# Variations on a nanobody against a tail assembly chaperone

Our target was a tail assembly chaperone from Comamonadaceae.

Target sequence: MSDGKQIARTVRLGQRPANINDVVRFVDVDGAELLLPATFRYRTLTEFGGLLDEVFGAVLETPVDEQGRMSSKIQQRQRVQLNGQYLFAILADWGLDVPLTIAACIQLADELPAAAQALMDRYRQLITEGRLGN

Starting nanobody, numbered sequentially along the chain: EVQLVESGGGLVQAGGSLRLSCAASGFTVSDYWMGWYRQAPGKQRVVVASIGKIGFIVYANSVKGRFTISRDNAKNTVYLQMNSLKPEDTAVYYCARRIKVGGRVERSWGQGTQVTVSS

Folding the sequences together gives this model.
């Protein structure tokens, strides 16, 4: 077969694609596979790099309690704050029964970390690899 | 020349409010993570609120829900609105720009503004 390739449709530089609709899968604490519809905001690779710089460059307090001991609670609270804002930055819509807000994204990151991680992982994959990435 | 000038400090009763301002020159505030820090007598300087280049915000646990960081890019100014003030908030408050130079984190500091909360 000399040429089973599909001819690519017209590629236009400088045209931003539409937001990306997808269904994200994750496993809950009971082992059930759940589906979360999401609409992701398109970003160029350079724009995505800026988003990562924001997260990794964040100015955070040292995670210690009043006795000066390392505190996992403070550390996770900071991570949840950042992850919620990251989720809000990457999503244009979601299939949950509550409105998409920064507060709801923070709540999701805290209460359903597997869902939050799946959304963040899928976004990275979509932006860097397109839909061909698994 | 990079300059940060804090203002808005003063004496206030517990439960009261103050708004701090940090006027910046020599750089654009929205190009950097900017932070408000405080130093109580005998304590280390610690961050209480920070705002990033694209608008991510982080608060220390002790001020969450009471303090609000914001910026006005047209005025090149960062603000800290402090509500429901407590005597424990008494400190010198500093504004700082965070930069990375060669993998090292450096900060440009202002002169500080005193906040005193009386009972």
């Amino acid at each position: 077969m000399s040429d089973g390739k599909q001819i690519a449709r017209t590629v236009r530089l400088g045209q931003r694609p539409a937001n990306i609709n997808d269904v994200v899968r994750f496993v809950d604490v009971d082992g059930a596979e759940l589906l979360l519809p999401a609409t992701f905001r398109y970003r160029t690779l350079t724009e995505f790099g800026g988003l990562l710089d924001e997260v990794f460059g964040a100015v955070l307090e040292t995670p210690v309690d009043e006795q000066g001991r390392m505190s996992s609670k403070i550390q996770q609270r900071q991570r949840v704050q950042l992850n919620g804002q990251y989720l809000f930055a990457i999503l244009a819509d979601w299939g949950l029964d509550v409105p998409l807000t920064i507060a709801a994204c923070i709540q999701l990151a805290d209460e359903l970390p597997a869902a939050a991680q799946a959304l963040m992982d899928r976004y990275r994959q979509l932006i860097t690899e397109g839909r061909l990435g698994n | 020349e990079v300059q940060l000038v804090e203002s808005g400090g003063g004496l206030v009763q517990a439960g009261g409010s103050l708004r701090l301002s940090c006027a910046a020159s020599g750089f654009t505030v929205s190009d950097y993570w900017m932070g408000w820090y405080r130093q109580a007598p005998g304590k280390q300087r610690v961050v209480v609120a920070s705002i990033g280049k694209i608008g991510f915000i982080v608060y220390a646990n002790s001020v969450k829900g009471r303090f609000t960081i914001s910026r006005d890019n047209a005025k090149n100014t960062v603000y800290l609105q402090m509500n429901s003030l407590k005597p424990e908030d008494t400190a010198v408050y500093y504004c700082a720009r965070r930069i990375k130079v060669g993998g090292r984190v450096e900060r440009s500091w202002g002169q500080g503004t005193q906040v005193t909360v009386s009972s």

Every structure and outcome here came from a computer prediction, and none from a measurement at the bench.

## CDR2 and the target's helices

We began with Phe56→Tyr in the nanobody's CDR2. The phenylalanine lay among the target's Leu51, Glu54, Val55, Gln85, Tyr86 and Ala89, and its backbone hydrogen-bonded to Glu54. The mutation was predicted to impair binding severely. No reliable pose emerged, so we could only suspect that this partly greasy site had trouble accommodating a hydroxyl.

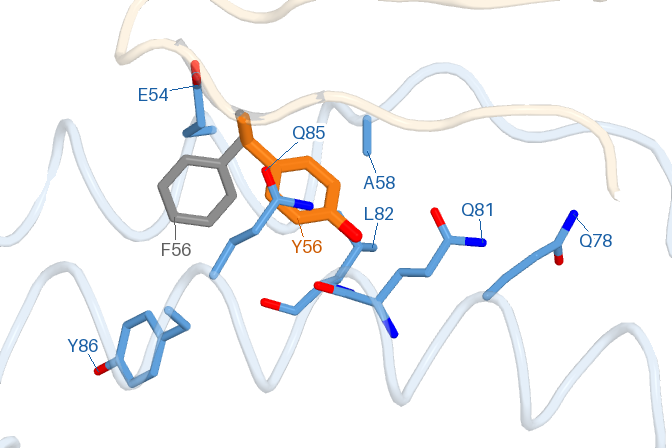
Phe56→Tyr laid onto the earlier pose near target Glu54, Leu82, Gln85 and Tyr86, with the old side chain gray, the new one orange and target residues blue. Only one of the repeated predictions is pictured each time, with dashes for its possible hydrogen bonds; the text goes by what most predictions agree on, which may be fewer bonds.

Next came Ser50→Val, at a serine that rested against the target's Val59 and hydrogen-bonded to its backbone. The calculation strongly disfavored it and could not place the nanobody with confidence. Valine lacks the hydroxyl and adds a branch, either of which may have mattered.

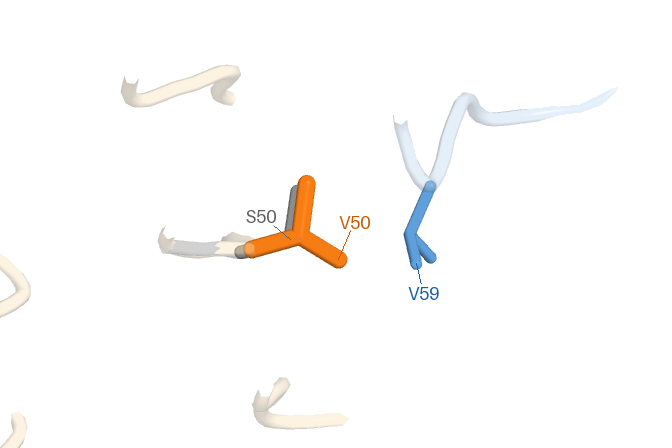
Ser50→Val laid onto the earlier pose, beside target Val59.

Still on the starting design, Tyr59→Trp replaced a residue that only grazed the target's Glu61 and Gln81. This was predicted to improve binding greatly, and it became the best design so far. The tryptophan leaned on the target's Gln81 and Ile106 and made a backbone hydrogen bond to Gln81, so its larger ring plausibly reached surface that tyrosine missed. The pose also shifted. The nanobody's Tyr37 gained a hydrogen bond to target Glu61 and its Lys43 met target Glu66, while its Trp33 lost a hydrogen bond and some packing.

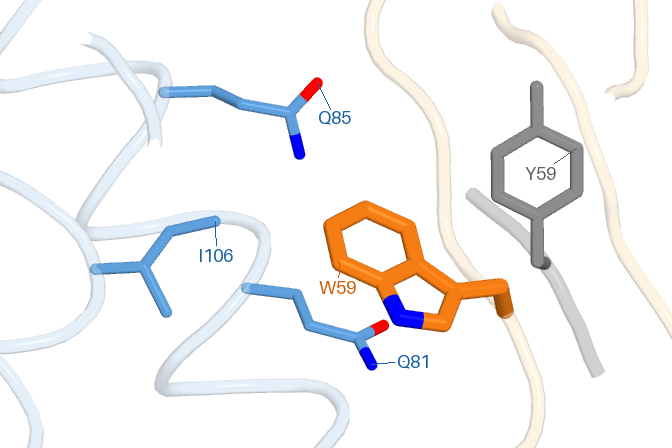
Tyr59→Trp with target Gln81, Gln85 and Ile106.

With Trp59 carried forward, the next step was Gly52→Thr, where the glycine just brushed the target's Glu54. It was computed to be highly unfavorable. There was no trustworthy pose to inspect, but a branched side chain may have crowded or reshaped the CDR2 turn.

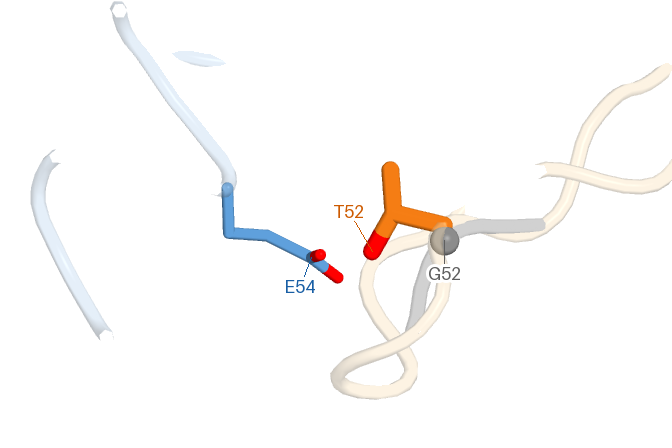
Gly52→Thr laid onto the earlier pose, near target Glu54.

We then returned to position 50 with Ser50→Asp. In the shifted pose, the serine had only a glancing contact with the target's Glu61. Aspartate was predicted to be strongly deleterious, leaving the pose uncertain. Repulsion from Glu61 was possible, though valine's similar result suggested that the position also needed to stay small.

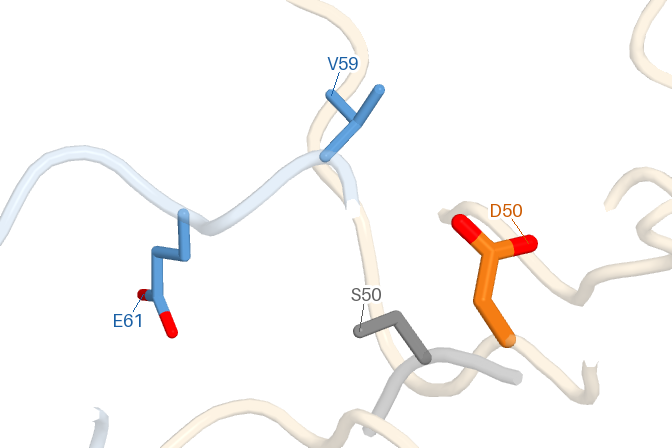
Ser50→Asp with target Val59 and Glu61.

## The tryptophans of CDR1 and CDR2

Over in CDR1, Trp33→Lys exchanged a ring that lay against the target's Glu54, Ala58 and Leu82. The calculation disfavored this heavily and gave no dependable pose. A flexible, charged chain probably could not replace a broad aromatic face, even with a glutamate nearby.

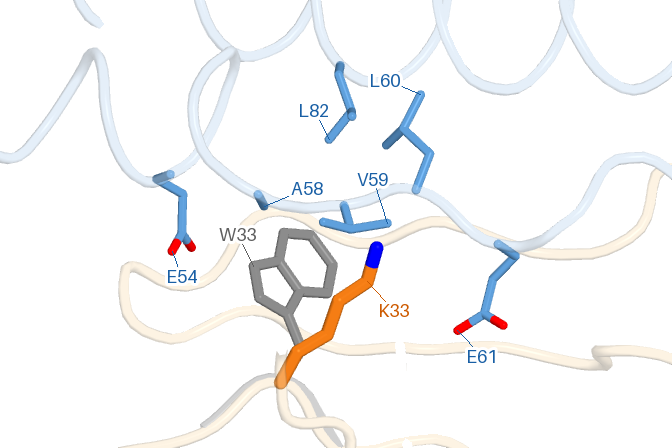
Trp33→Lys laid onto the earlier pose, among target Glu54, Ala58, Val59 and Leu82.

Trp59→His changed the ring that covered the target's Gln81 and Ile106. It was predicted to impair binding sharply. Histidine kept the backbone hydrogen bond to Gln81 but lost the packing, which suggested that ring size mattered. Elsewhere, the nanobody's Lys64 approached the like-charged target Arg77, and its Gln44 stopped packing against target Glu66.

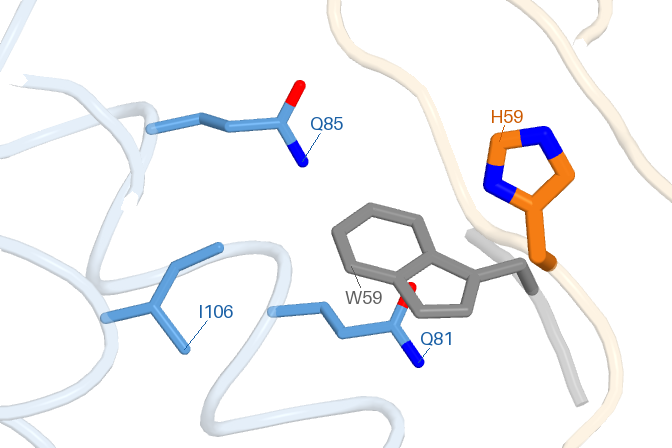
Trp59→His with target Gln81, Gln85 and Ile106.

## Around target Glu54 and the adjoining loop

Now to Lys53→Asp, at a lysine whose backbone hydrogen-bonded to the target's Glu54. The swap was computed to be very unfavorable, and no convincing complex formed. Putting a negative charge beside that glutamate was a likely cause.

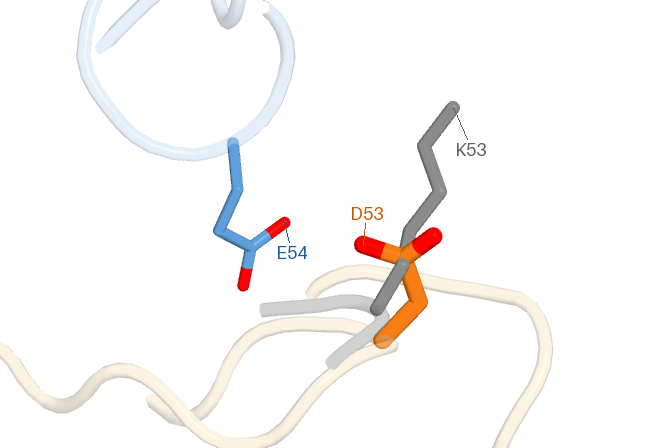
Lys53→Asp beside target Glu54.

In CDR3, Arg98→Ile replaced an arginine that made a salt bridge with the target's Glu61 and a hydrogen bond to the backbone of its Val59. The mutation was predicted to be neutral and was not kept. Isoleucine settled against Val59 as the pose moved. The nanobody's Trp33, Val58 and Asn61 gained contacts with target Gly57, Leu60 and Arg77, respectively, while its Tyr37 and Lys43 let go of Glu61 and Glu66. Gains and losses apparently balanced.

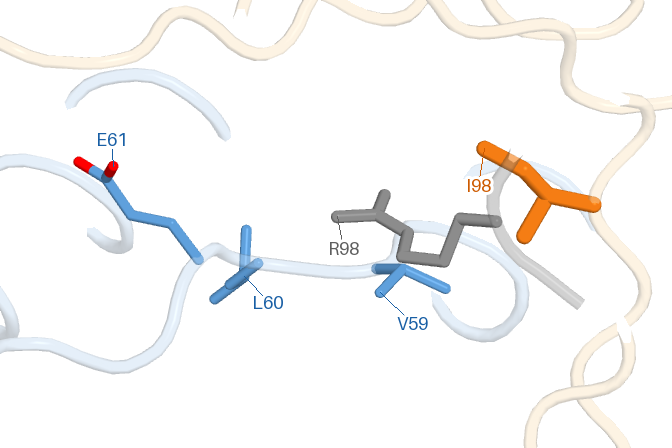
Arg98→Ile with target Val59, Leu60 and Glu61.

Back in CDR2, Ile54→Tyr altered a side chain nestled against the target's Leu51 and Glu54. This step was strongly disfavored by the calculation. Tyrosine kept the contacts with Glu54, including a backbone hydrogen bond, but touched target Gly50 in place of Leu51. Losing that hydrophobic partner probably accounted for the cost.

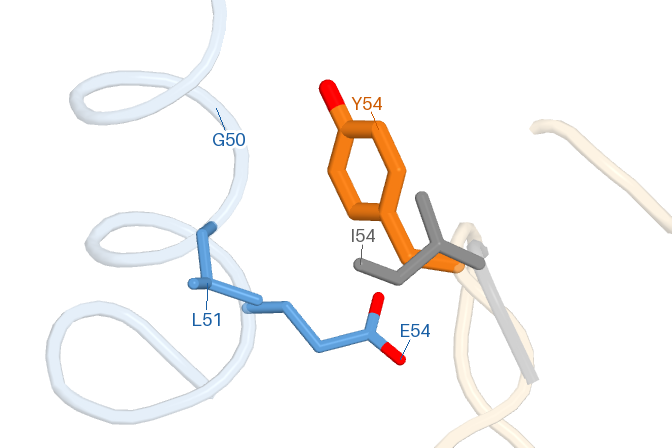
Ile54→Tyr with target Gly50, Leu51 and Glu54.

Gly52→Ala added a methyl group to the glycine that skimmed the target's Glu54. It was predicted to be severely deleterious, with no reliable pose. Together with threonine, this suggested that the turn either had no room for a side chain or needed glycine's backbone freedom.

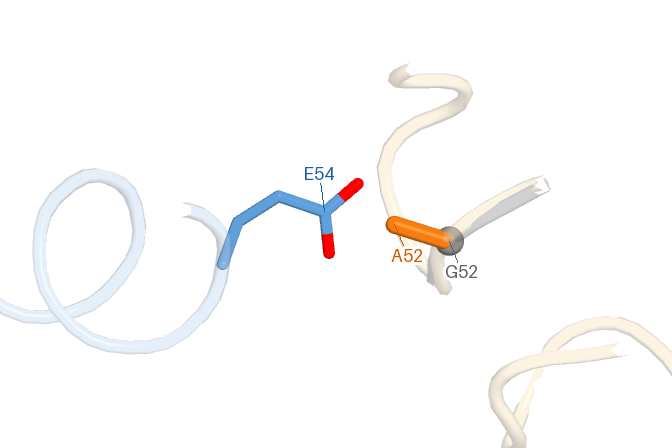
Gly52→Ala laid onto the earlier pose, near target Glu54.

Arg98→Gly removed the side chain that reached the target's Glu61 and the backbone of its Val59. The calculation favored it, and Gly98 joined Trp59 in the best design so far. Glycine itself hardly met Val59, but the nanobody's Trp33 now packed against that residue, and its Val58 against target Leu60. Perhaps the vacated space let the target's loop settle closer, without the losses that accompanied isoleucine.

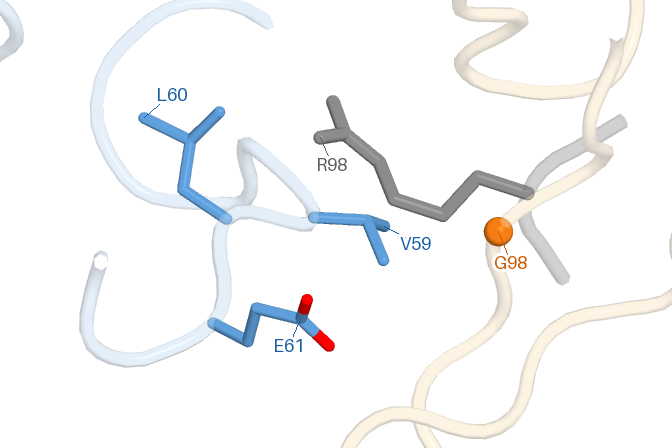
Arg98→Gly with target Val59, Leu60 and Glu61.

## The side chains of CDR2

On this new background we revisited Phe56→Tyr. The phenylalanine now touched the target's Leu51, Glu54, Val55, Leu82, Gln85 and Tyr86. Once again, tyrosine was computed to be highly unfavorable. It kept all the same contacts, so they did not explain the result. The cost of burying an unpaired hydroxyl was one possibility.

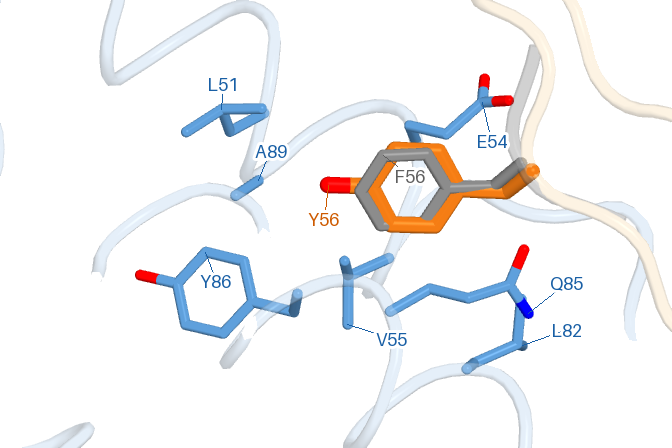
Phe56→Tyr among target Leu51, Val55, Leu82 and Tyr86.

Phe56→Thr put a small polar residue in place of the ring between those same target helices. It was predicted to impair binding greatly. Threonine added a hydrogen bond to Glu54 but packed only against Glu54 and Gln85. The nanobody's Trp33 and Ile54 also lost target Leu82 and Leu51, respectively, and its Gly55 lost a backbone hydrogen bond to Glu54. The site seemed to need a side chain both large and nonpolar.

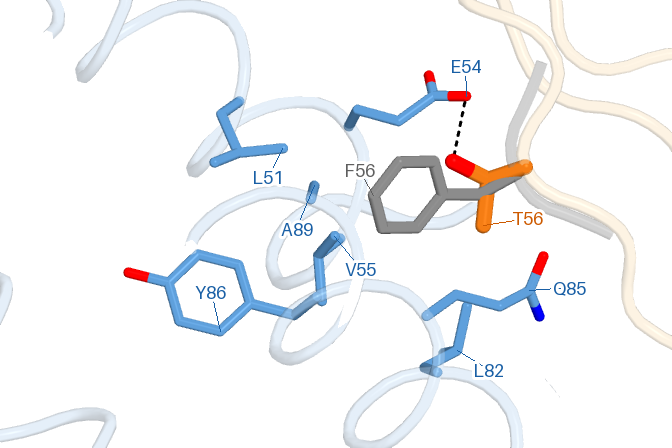
Phe56→Thr among target Leu51, Glu54, Leu82 and Gln85.

With Lys53→His we came back to the lysine whose backbone bonded to the target's Glu54. Histidine was predicted to be deleterious. That bond survived, so the contacts offered no explanation. A positive charge may have helped near the glutamate, which would also fit the larger penalty for aspartate.

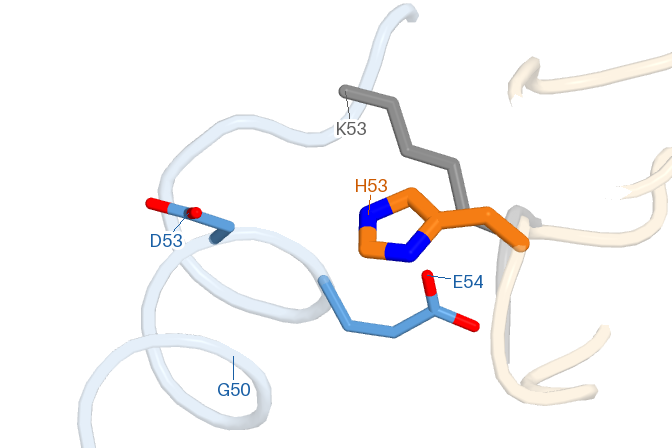
Lys53→His with target Gly50, Asp53 and Glu54.

Trp59→Tyr restored the starting residue where tryptophan lay on the target's Gln81 and Ile106. The reversal was computed to be unfavorable, so Trp59 stayed. Tyrosine held the backbone hydrogen bond to Gln81 but, like histidine, lost the packing. A new hydrogen bond from the nanobody's Asn61 to target Arg77 apparently did not compensate.

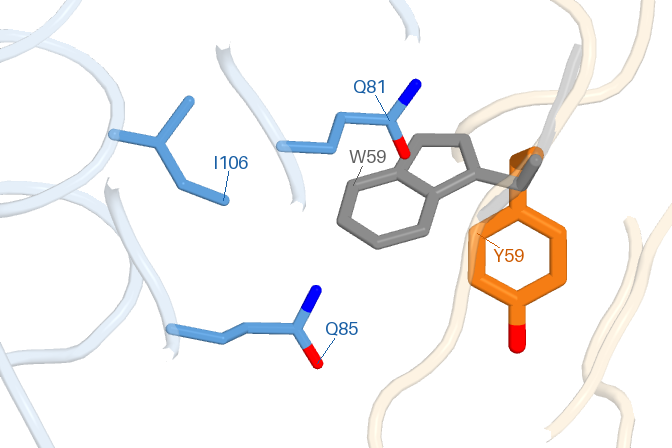
Trp59→Tyr with target Gln81, Gln85 and Ile106.

## The interface as a whole

The best design overall carried Tyr59→Trp/Arg98→Gly, which together were predicted to improve binding greatly over the start.

Final sequence: EVQLVESGGGLVQAGGSLRLSCAASGFTVSDYWMGWYRQAPGKQRVVVASIGKIGFIVWANSVKGRFTISRDNAKNTVYLQMNSLKPEDTAVYYCARGIKVGGRVERSWGQGTQVTVSS

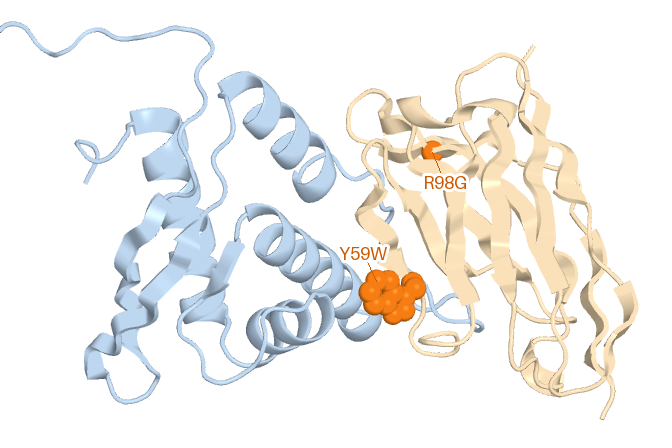
The final complex, with the target pale blue, the nanobody pale orange and the changes Tyr59→Trp/Arg98→Gly as orange spheres.

So what did this target want from a binder? The predictions favored hydrophobic bulk against its helices: phenylalanine at nanobody position 56, isoleucine at 54, and tryptophans at 33 and 59. They favored a CDR2 turn whose backbone gripped the target's Glu54, with glycine at 52, a positive lysine at 53 and a small serine nearby at 50. At 98 they preferred no side chain, in a design where the nanobody's Arg107 supplied a salt bridge to target Glu61. They argued against added bulk at 50 or 52, negative charge near the target's glutamates, tyrosine at 54, a hydroxyl at 56, and smaller replacements for either tryptophan.